# Editing a minibinder against a MarR family regulator

The target was a MarR family DNA-binding transcriptional regulator from Rhodobacterales, or possibly one domain of it. The binding site was mostly helical, mixing hydrophobic patches with several glutamates, and took in the target's N-terminal loop.

Target sequence: MMMTKEHIHRIHRLAHREWTAAARKLDLSFNEFEYLSAVQAEEDRMRIEDAHGQHLQDIVATLGVTKASASTMIAKLEGRGLVTRFQCQVDARAQHIVLTDAGRALMAQGEAVYERVAARLNSTNE

Starting 64-residue minibinder: SKEEVEKLLLELMKDSKKHRHALRVLLYFFYNTFGKKELKKFAKKNKKLYRKNRQYFAPFNLGV

In silico complex, binder last:
């Protein structure tokens, strides 16, 4: 298989188009999807590294956004039932931000966009 | 080849905000083509860039 910068740009355009169509059906913006993805990555990091503490700050670092923007979006996602918070068992001042079952399900549907595009690459690049 | 895909992945990971869709697609392609074990090896070999880009690897449950 041979991949060039031209192919990468075309893949980006195709995935963007497919995501835009999916966003309408899922009622999930790409920005919201990116936050759900960041929350899952932080959940995984906590489990692997046994980390505690500032989950909002970790999301800020991951996405490169302002703390205010992240706080607003996490509250929106919590209000949608896609994320939830619970108190850290080790440090009572810390709160973990995690995906709910609904959040995981919706994020998985968003990820399916990329999986479908990737599958087309296998059939096309042969 | 796997090596060619790895090279492209590294290029995308260095500037992932400009390539967020392409990076996610290429990671699924790598996973489907070469498997979870090879993707885990790639992540371990390139720990600095992996840690900067953890969110893109989350769907694959690599445990690293």
């Amino acid at each position: 298989m041979m991949m060039t910068k031209e192919h990468i740009h075309r893949i980006h355009r195709l995935a963007h188009r497919e995501w835009t169509a999916a966003a309408r059906k899922l009622d999930l913006s790409f920005n919201e999807f990116e936050y759900l993805s960041a929350v899952q990555a932080e959940e995984d990091r906590m489990r692997i590294e046994d980390a505690h503490g500032q989950h909002l700050q970790d999301i800020v670092a991951t996405l490169g956004v302002t703390k205010a923007s992240a706080s607003t979006m996490i509250a929106k996602l919590e209000g949608r039932g896609l994320v939830t918070r619970f108190q850290c068992q080790v440090d009572a001042r810390a709160q973990h931000i995690v995906l709910t079952d609904a959040g995981r399900a919706l994020m998985a549907q968003g990820e399916a966009v990329y999986e479908r595009v990737a599958a087309r690459l296998n059939s096309t690049n042969e | 080849s796997k090596e060619e895909v790895e090279k492209l992945l590294l290029e995308l990971m260095k500037d992932s905000k400009k390539h967020r869709h392409a990076l996610r697609v290429l990671l699924y392609f790598f996973y489907n083509t070469f498997g979870k074990k090879e993707l885990k090896k790639f992540a371990k070999k390139n720990k600095k860039l992996y840690r900067k880009n953890r969110q893109y690897f989350a769907p694959f449950n690599l445990g690293v």

The structures and binding outcomes here were all computed, with no measured affinities behind them. In each trial, a script edited the best design so far, called the incumbent. Residues belong to the binder unless marked as the target's.

## Helix 2 and its neighbours

Trial 1 made the edit R20A, and predicted binding improved. On helix 2, R20 had rested against target F30 and formed a salt bridge with target E34. Alanine kept only the F30 contact. Because R24 also paired with target E34, a second long cation may have been more burden than help. This variant became the incumbent.

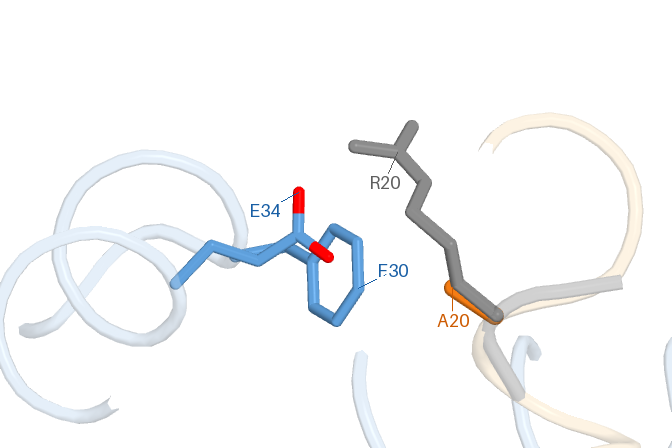
R20A beside target F30 and E34, with the old side chain gray, the new one orange and target residues blue. These views use one predicted model apiece and draw its polar contacts as dashes; the text goes by what most predictions agree on, which may be fewer bonds.

In trial 2, the K17H variant was predicted to bind about as well as the incumbent. Lysine had grazed target L63 and G64, while histidine settled against target L63, apparently to little effect. The edit was not kept.

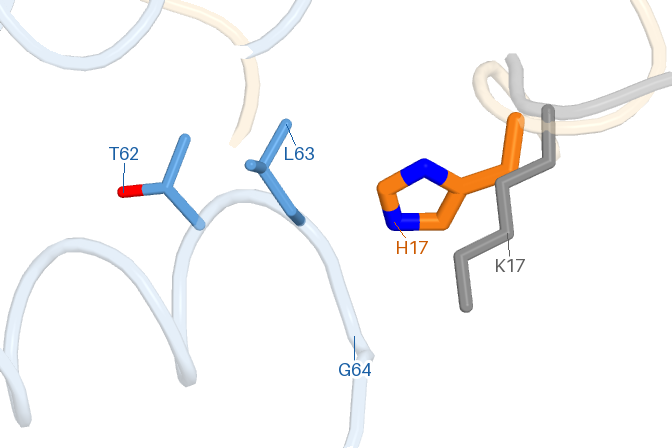
K17H with target T62, L63 and G64.

Trial 3 combined L12M, R24K, L26R and Y28N, and the modelled interaction lost much of its strength. L12 had touched target I8, L26 had skimmed target M3 and I8, and R24 and Y28 had both engaged target E111 and Y114. The variant could not be placed reliably on the target, so its contacts offered no explanation. It was discarded.

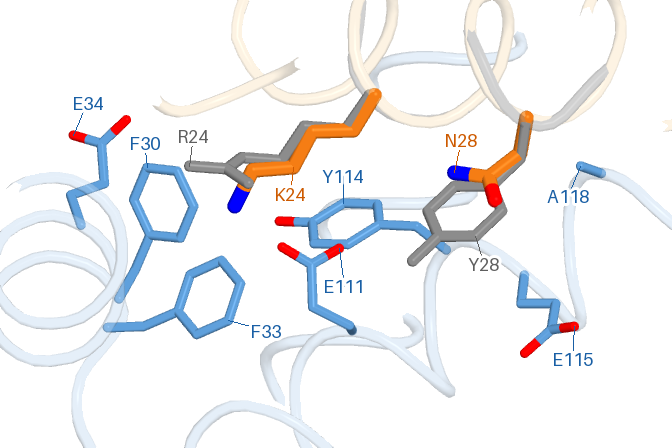
Y28N and R24K overlaid on the earlier pose, near target F33, E34, E111 and Y114.

## Helix 4, the tail and helix 2

In trial 4, Q55H was predicted to be neutral for binding. On helix 4, histidine retained glutamine's contacts with target S37 and T62 and added target L63, while R54 reached target A41. A backbone hydrogen bond to target S37 disappeared, perhaps offsetting those gains. The incumbent stayed.

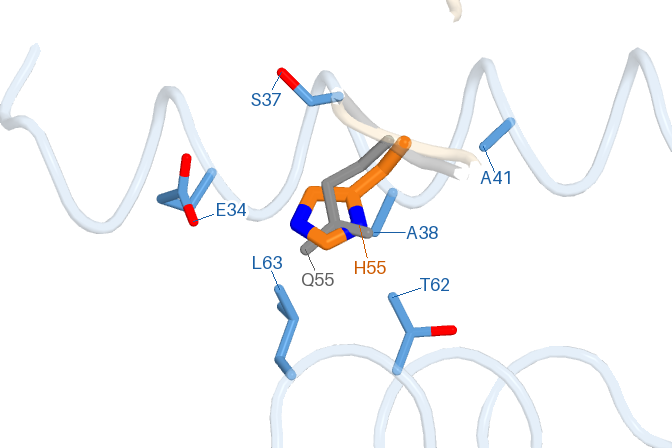
Q55H among target S37, A41, T62 and L63.

Trial 5's edits, K17V, K18Y, Y28R and F29L, gave a looser predicted binder and were dropped. Positions 17 and 18 lost their faint contacts. R28 formed salt bridges with target E111 and E115 but gave up tyrosine's packing on target Y114, and L29 touched target A118 instead of L121 and N122. The new charge pairs may not have repaid the loss of aromatic packing.

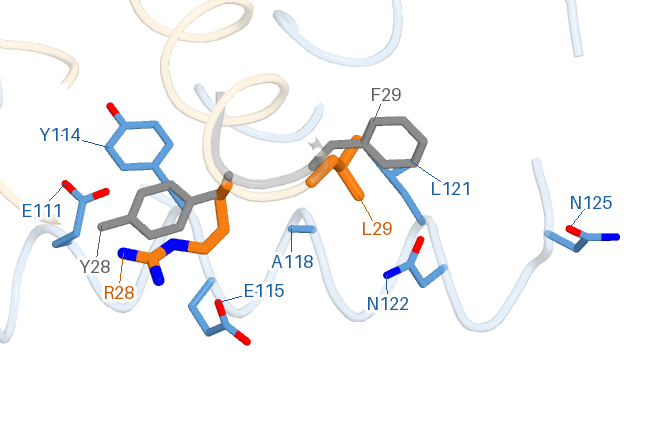
Y28R and F29L with target E111, Y114, E115, A118, L121 and N122.

When trial 6 introduced V64F, computed binding stayed about the same. At the binder's C-terminus, both side chains merely brushed target I48, so the larger ring seemed to find little to bury itself against. Valine was retained.

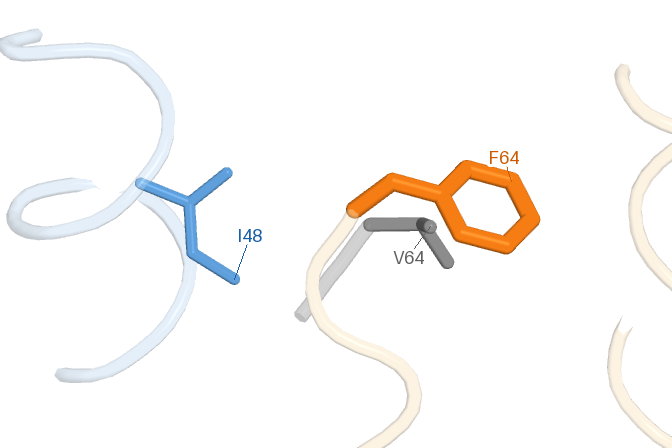
V64F near target I48.

After H19Y, Y28W, T33N and Q55H in trial 7, predicted binding improved. H19 had lacked a steady partner, whereas Y19 lay against target I8 and H9 and hydrogen-bonded to the latter. W28 preserved the hydrogen bond to target E111 and the packing on target Y114 and E115, and N33 preserved the bond to target N122. H55 added target A38 and L63 but lost its backbone bond. Tyrosine's longer reach at 19 was a plausible contributor, though not isolated. All four edits entered the incumbent.

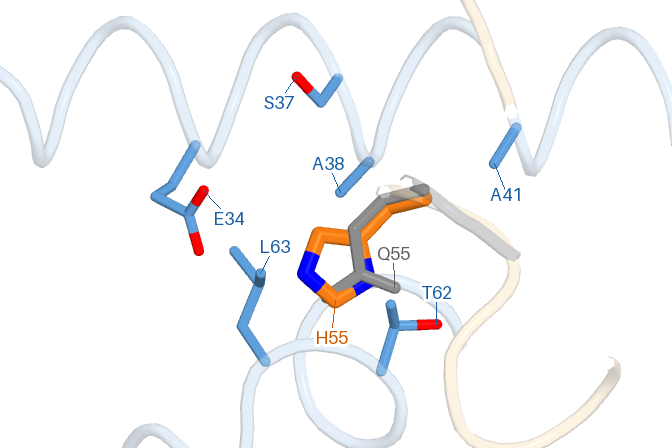
Q55H with target S37, A38, T62 and L63.

## Helices 1 and 2 along the target's N-terminal stretch

Trial 8's variant, carrying L8I, Y19G and V25I, was expected to bind far less avidly than the incumbent. I8 still met target M3, and I25 added target A15 to valine's hydrophobic contacts. Glycine, however, erased the tyrosine's interactions, while L12 left target I8 and A22 lost its backbone bond to target H12. A more flexible helix or crowding at 25 could have been responsible. None of the edits was kept.

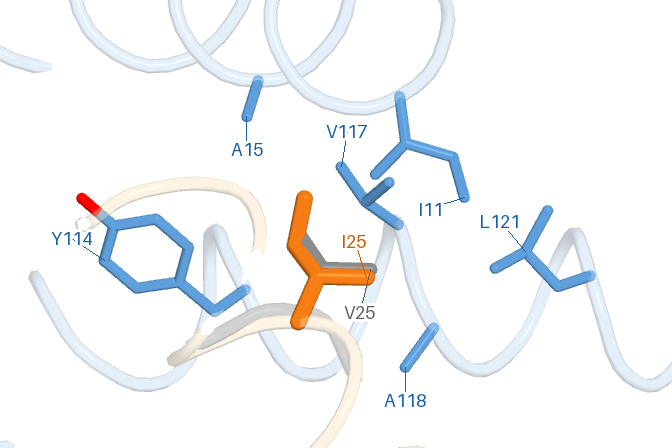
V25I among target I11, A15, Y114, V117 and A118.

With S1M, L8M and K37E in trial 9, the modelled interaction gained strength. On helix 1, M8 touched both target M3 and I8, where leucine had reached only the former, suggesting that a flexible hydrophobic chain suited this patch. The binder's new M1 only grazed target M1, position 37 had no steady contact before or after, and K17 gained a hydrogen bond to the backbone of target L63. Credit could not be divided, and all three edits were carried forward.

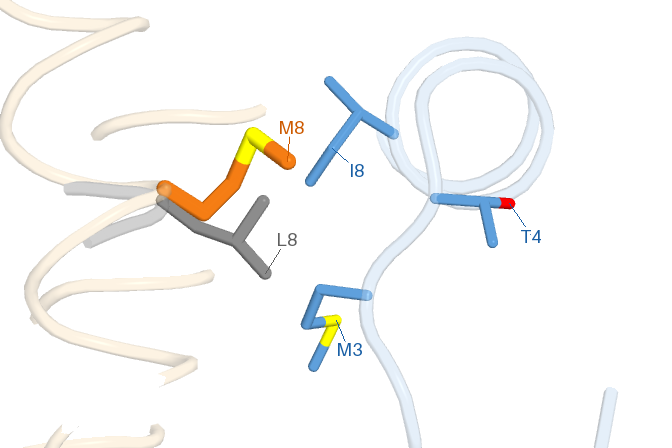
L8M beside target M3, T4 and I8.

## The middle of helix 2

In trial 10, the combination of E4L, R24G, N32D and G63A was predicted to be highly detrimental. R24 had lain against target F33 and Y114, paired with target E34 and E111, and hydrogen-bonded to target S37. Glycine kept almost none of this. D32 put a negative charge near target E115, position 4 lost target M2, and M8 lost its packing, while position 63 changed little. Lost bulk and charge repulsion may both have mattered. The incumbent stood.

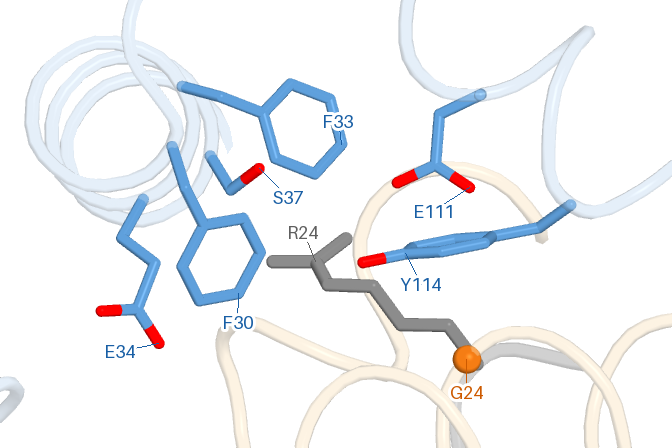
R24G with target F33, E34, S37, E111 and Y114.

Trial 11's R24L, L26V, N61Q and G63M made the binder neither tighter nor looser in the prediction, and were not adopted. L24 gave up arginine's polar bonds but packed against target F30 and Y114. V26 lost target M3, Q61 remained marginal, M63 gained target D44 and I48, and Y56 bonded to target E34. Bulk at 24 may therefore have mattered more than charge, although the gains elsewhere could have masked a cost.

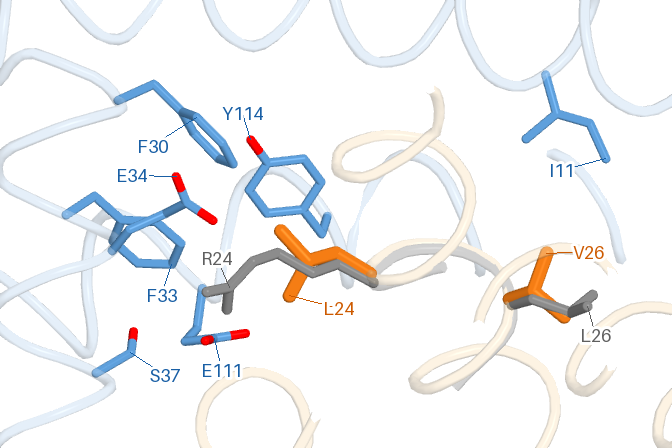
R24L and L26V with target I11, F30, E34, E111 and Y114.

## Around the target's two ends

With M1W introduced in trial 12, predicted binding weakened. Tryptophan rested against target M1, which the binder's methionine had scarcely reached. The contacts did not explain the decline, but they showed that more contact need not help. Methionine stayed.

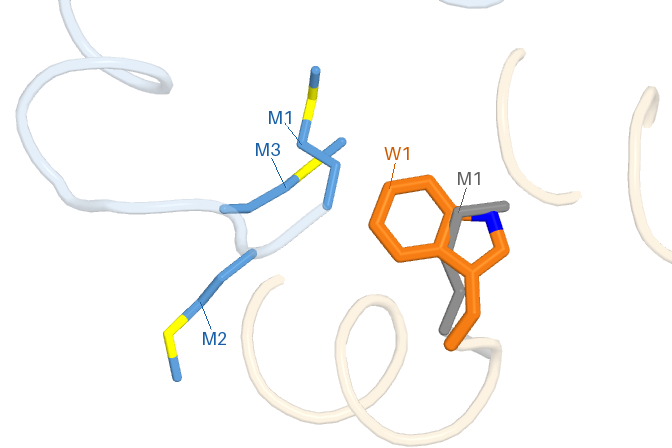
The binder's M1W edit near target M1, M2 and M3.

After F29H in trial 13, computed binding remained comparable. Phenylalanine had nestled against target M3, L121 and N122, whereas histidine hydrogen-bonded to target N122. A polar bond seemed able to stand in for packing at this partly polar spot. The incumbent kept F29.

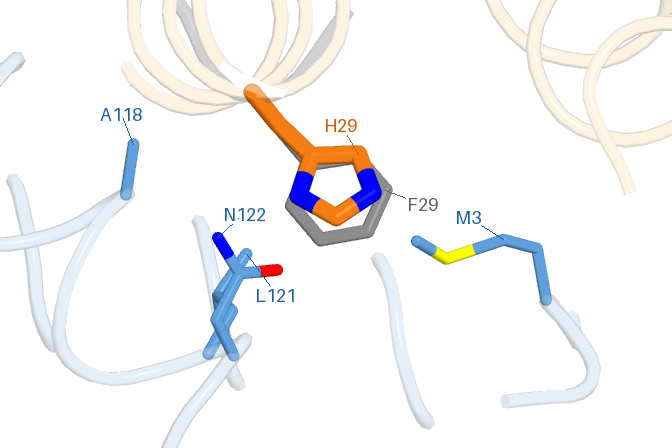
F29H with target M3, L121 and N122.

## The contact faces of helices 2 and 4

Trial 14's variant, with H21F, A22S, Y56Q and A58I, was predicted to bind much less avidly and was rejected. H21 had sat among target H12, A15, H16, W19 and F30 while hydrogen-bonding to target Y114. Phenylalanine filled the same pocket but, lacking ring nitrogens, could not make that bond. Position 22 traded target H12 for a bond to the backbone of target I8. Either change may have outweighed Q56's new bond to target E34 and I58's broader packing around target Q40.

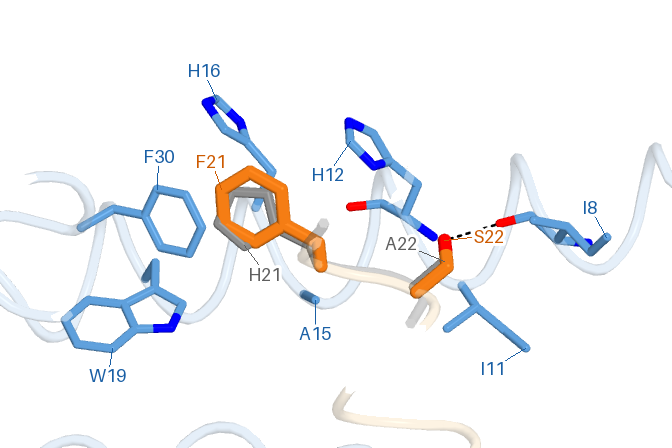
H21F and A22S with target I8, H12, A15, H16, W19 and F30.

Trial 15 applied H21S, A22S and W28Y, and the modelled interaction lost a great deal of strength. Serine at 21 hardly reached the pocket walls and made no bond to target Y114, probably leaving a gap. S22 again switched from target H12 to I8, while Y28 kept the hydrogen bond to target E111. Since A22S was present here too, its effect could not be separated from that of losing histidine. The edits were set aside.

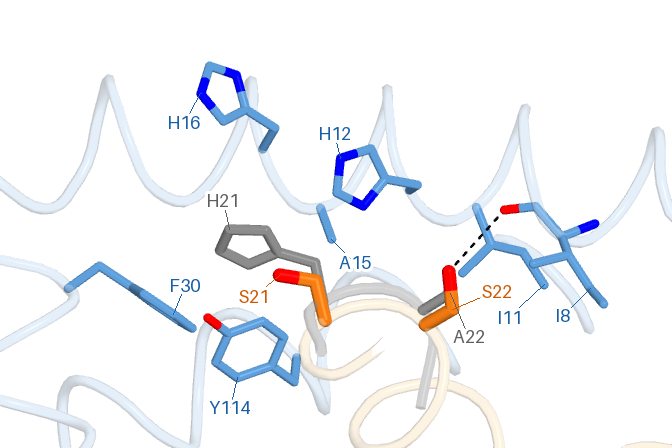
H21S and A22S with target I8, H12, A15, F30 and Y114.

In trial 16, M1F, E4Q, A58R and P59V together were computed to be strongly detrimental, and were not kept. F1 leaned on target M1, much as tryptophan had, while Q4 and V59 kept their predecessors' partners. R58 gained a salt bridge with target D44 but lost the backbone bond to target Q40, and R54 lost target E49 and sat near the like charge of target R45. The terminal ring, repulsion and the loss of proline's rigidity were all possible causes.

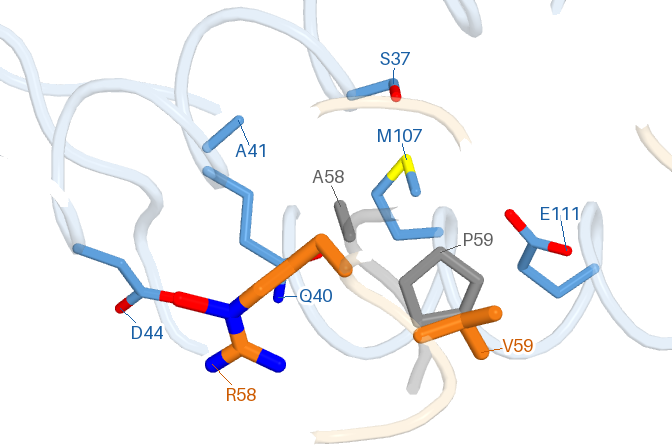
A58R and P59V near target Q40, D44 and E111.

Trial 17's A20G, F29I and N33L yielded a looser predicted binder. G20 lost target F30, I29 touched target A118 in place of M3, L121 and N122, and L33 could not replace asparagine's hydrogen bond to target N122. Each edit removed an interaction, so each may have contributed. The incumbent was unchanged.

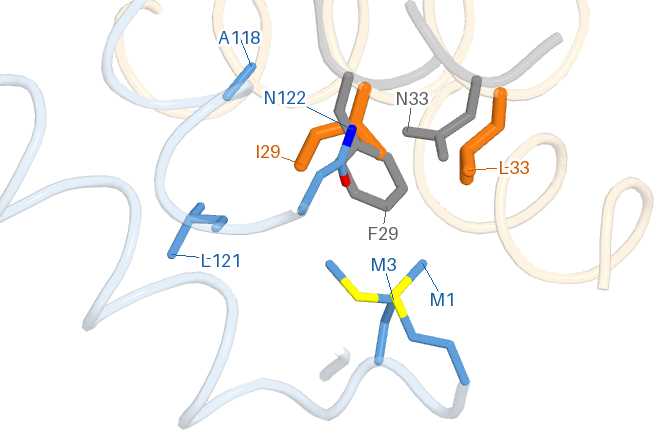
F29I and N33L with target M3, A118, L121 and N122.

When trial 18 introduced E4I, L12M, H21W and R54E, expected binding weakened sharply. W21 touched the same pocket residues as histidine but lacked the bond to target Y114. E54 paired with target R45 instead of E49, yet approached the like charge of target E42. I4 lost target M2, while M12 kept target I8. An oversized ring and charge repulsion were plausible causes, and the variant was dropped.

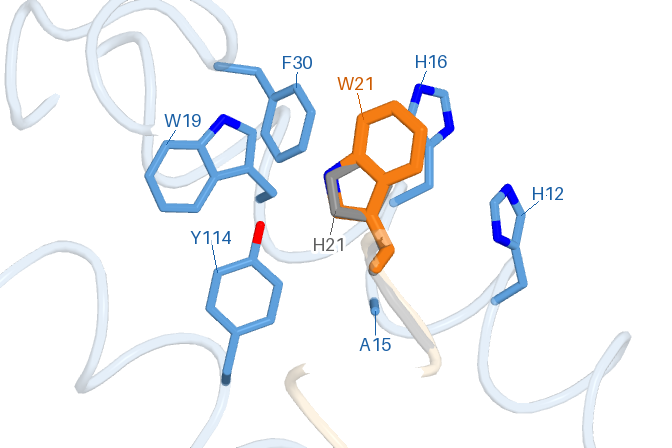
H21W among target H12, A15, H16, W19, F30 and Y114.

## The whole interface

The best design came from trial 9 and carried S1M, L8M, H19Y, R20A, Y28W, T33N, K37E and Q55H. It was predicted to bind far better than the start, with a confidently modelled interface.

Final sequence: MKEEVEKMLLELMKDSKKYAHALRVLLWFFYNNFGKEELKKFAKKNKKLYRKNRHYFAPFNLGV

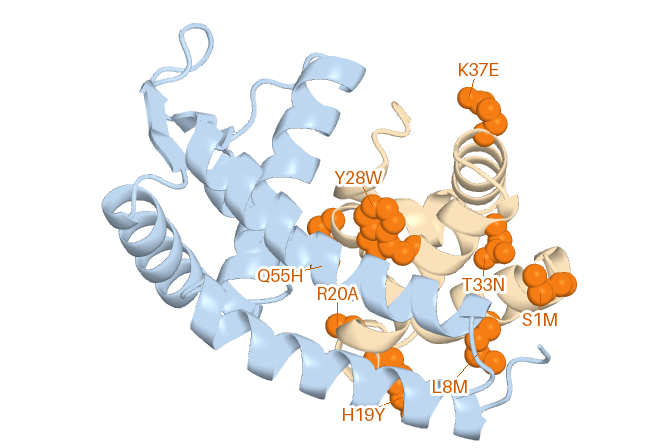
The final complex, with the target pale blue, the binder pale orange and side chains that differ from the start as orange spheres.

The predictions favored an interface carried by helix 2. At its centre, H21 combined a medium-sized ring with a hydrogen bond to target Y114, and every variant replacing it fared far worse, though always alongside other edits. Around it, they favored alanine at 20, the only gain traced to a single edit, along with alanine at 22, valine at 25 and hydrogen-bonding aromatics at 19 and 28. Position 24 appeared to need a substantial side chain against target Y114, position 29 a ring reaching target N122, and position 33 a polar partner for that same residue.

On the flanks, the predictions favored hydrophobic M8 and L12 against the target's N-terminal stretch, with R54, A58 and either glutamine or histidine at 55 on helix 4. They argued against tryptophan at position 1 and, less certainly because the edits came in groups, against glycine in helix 2, non-aromatic residues at 28 or 29, and new acidic side chains beside the target's glutamates.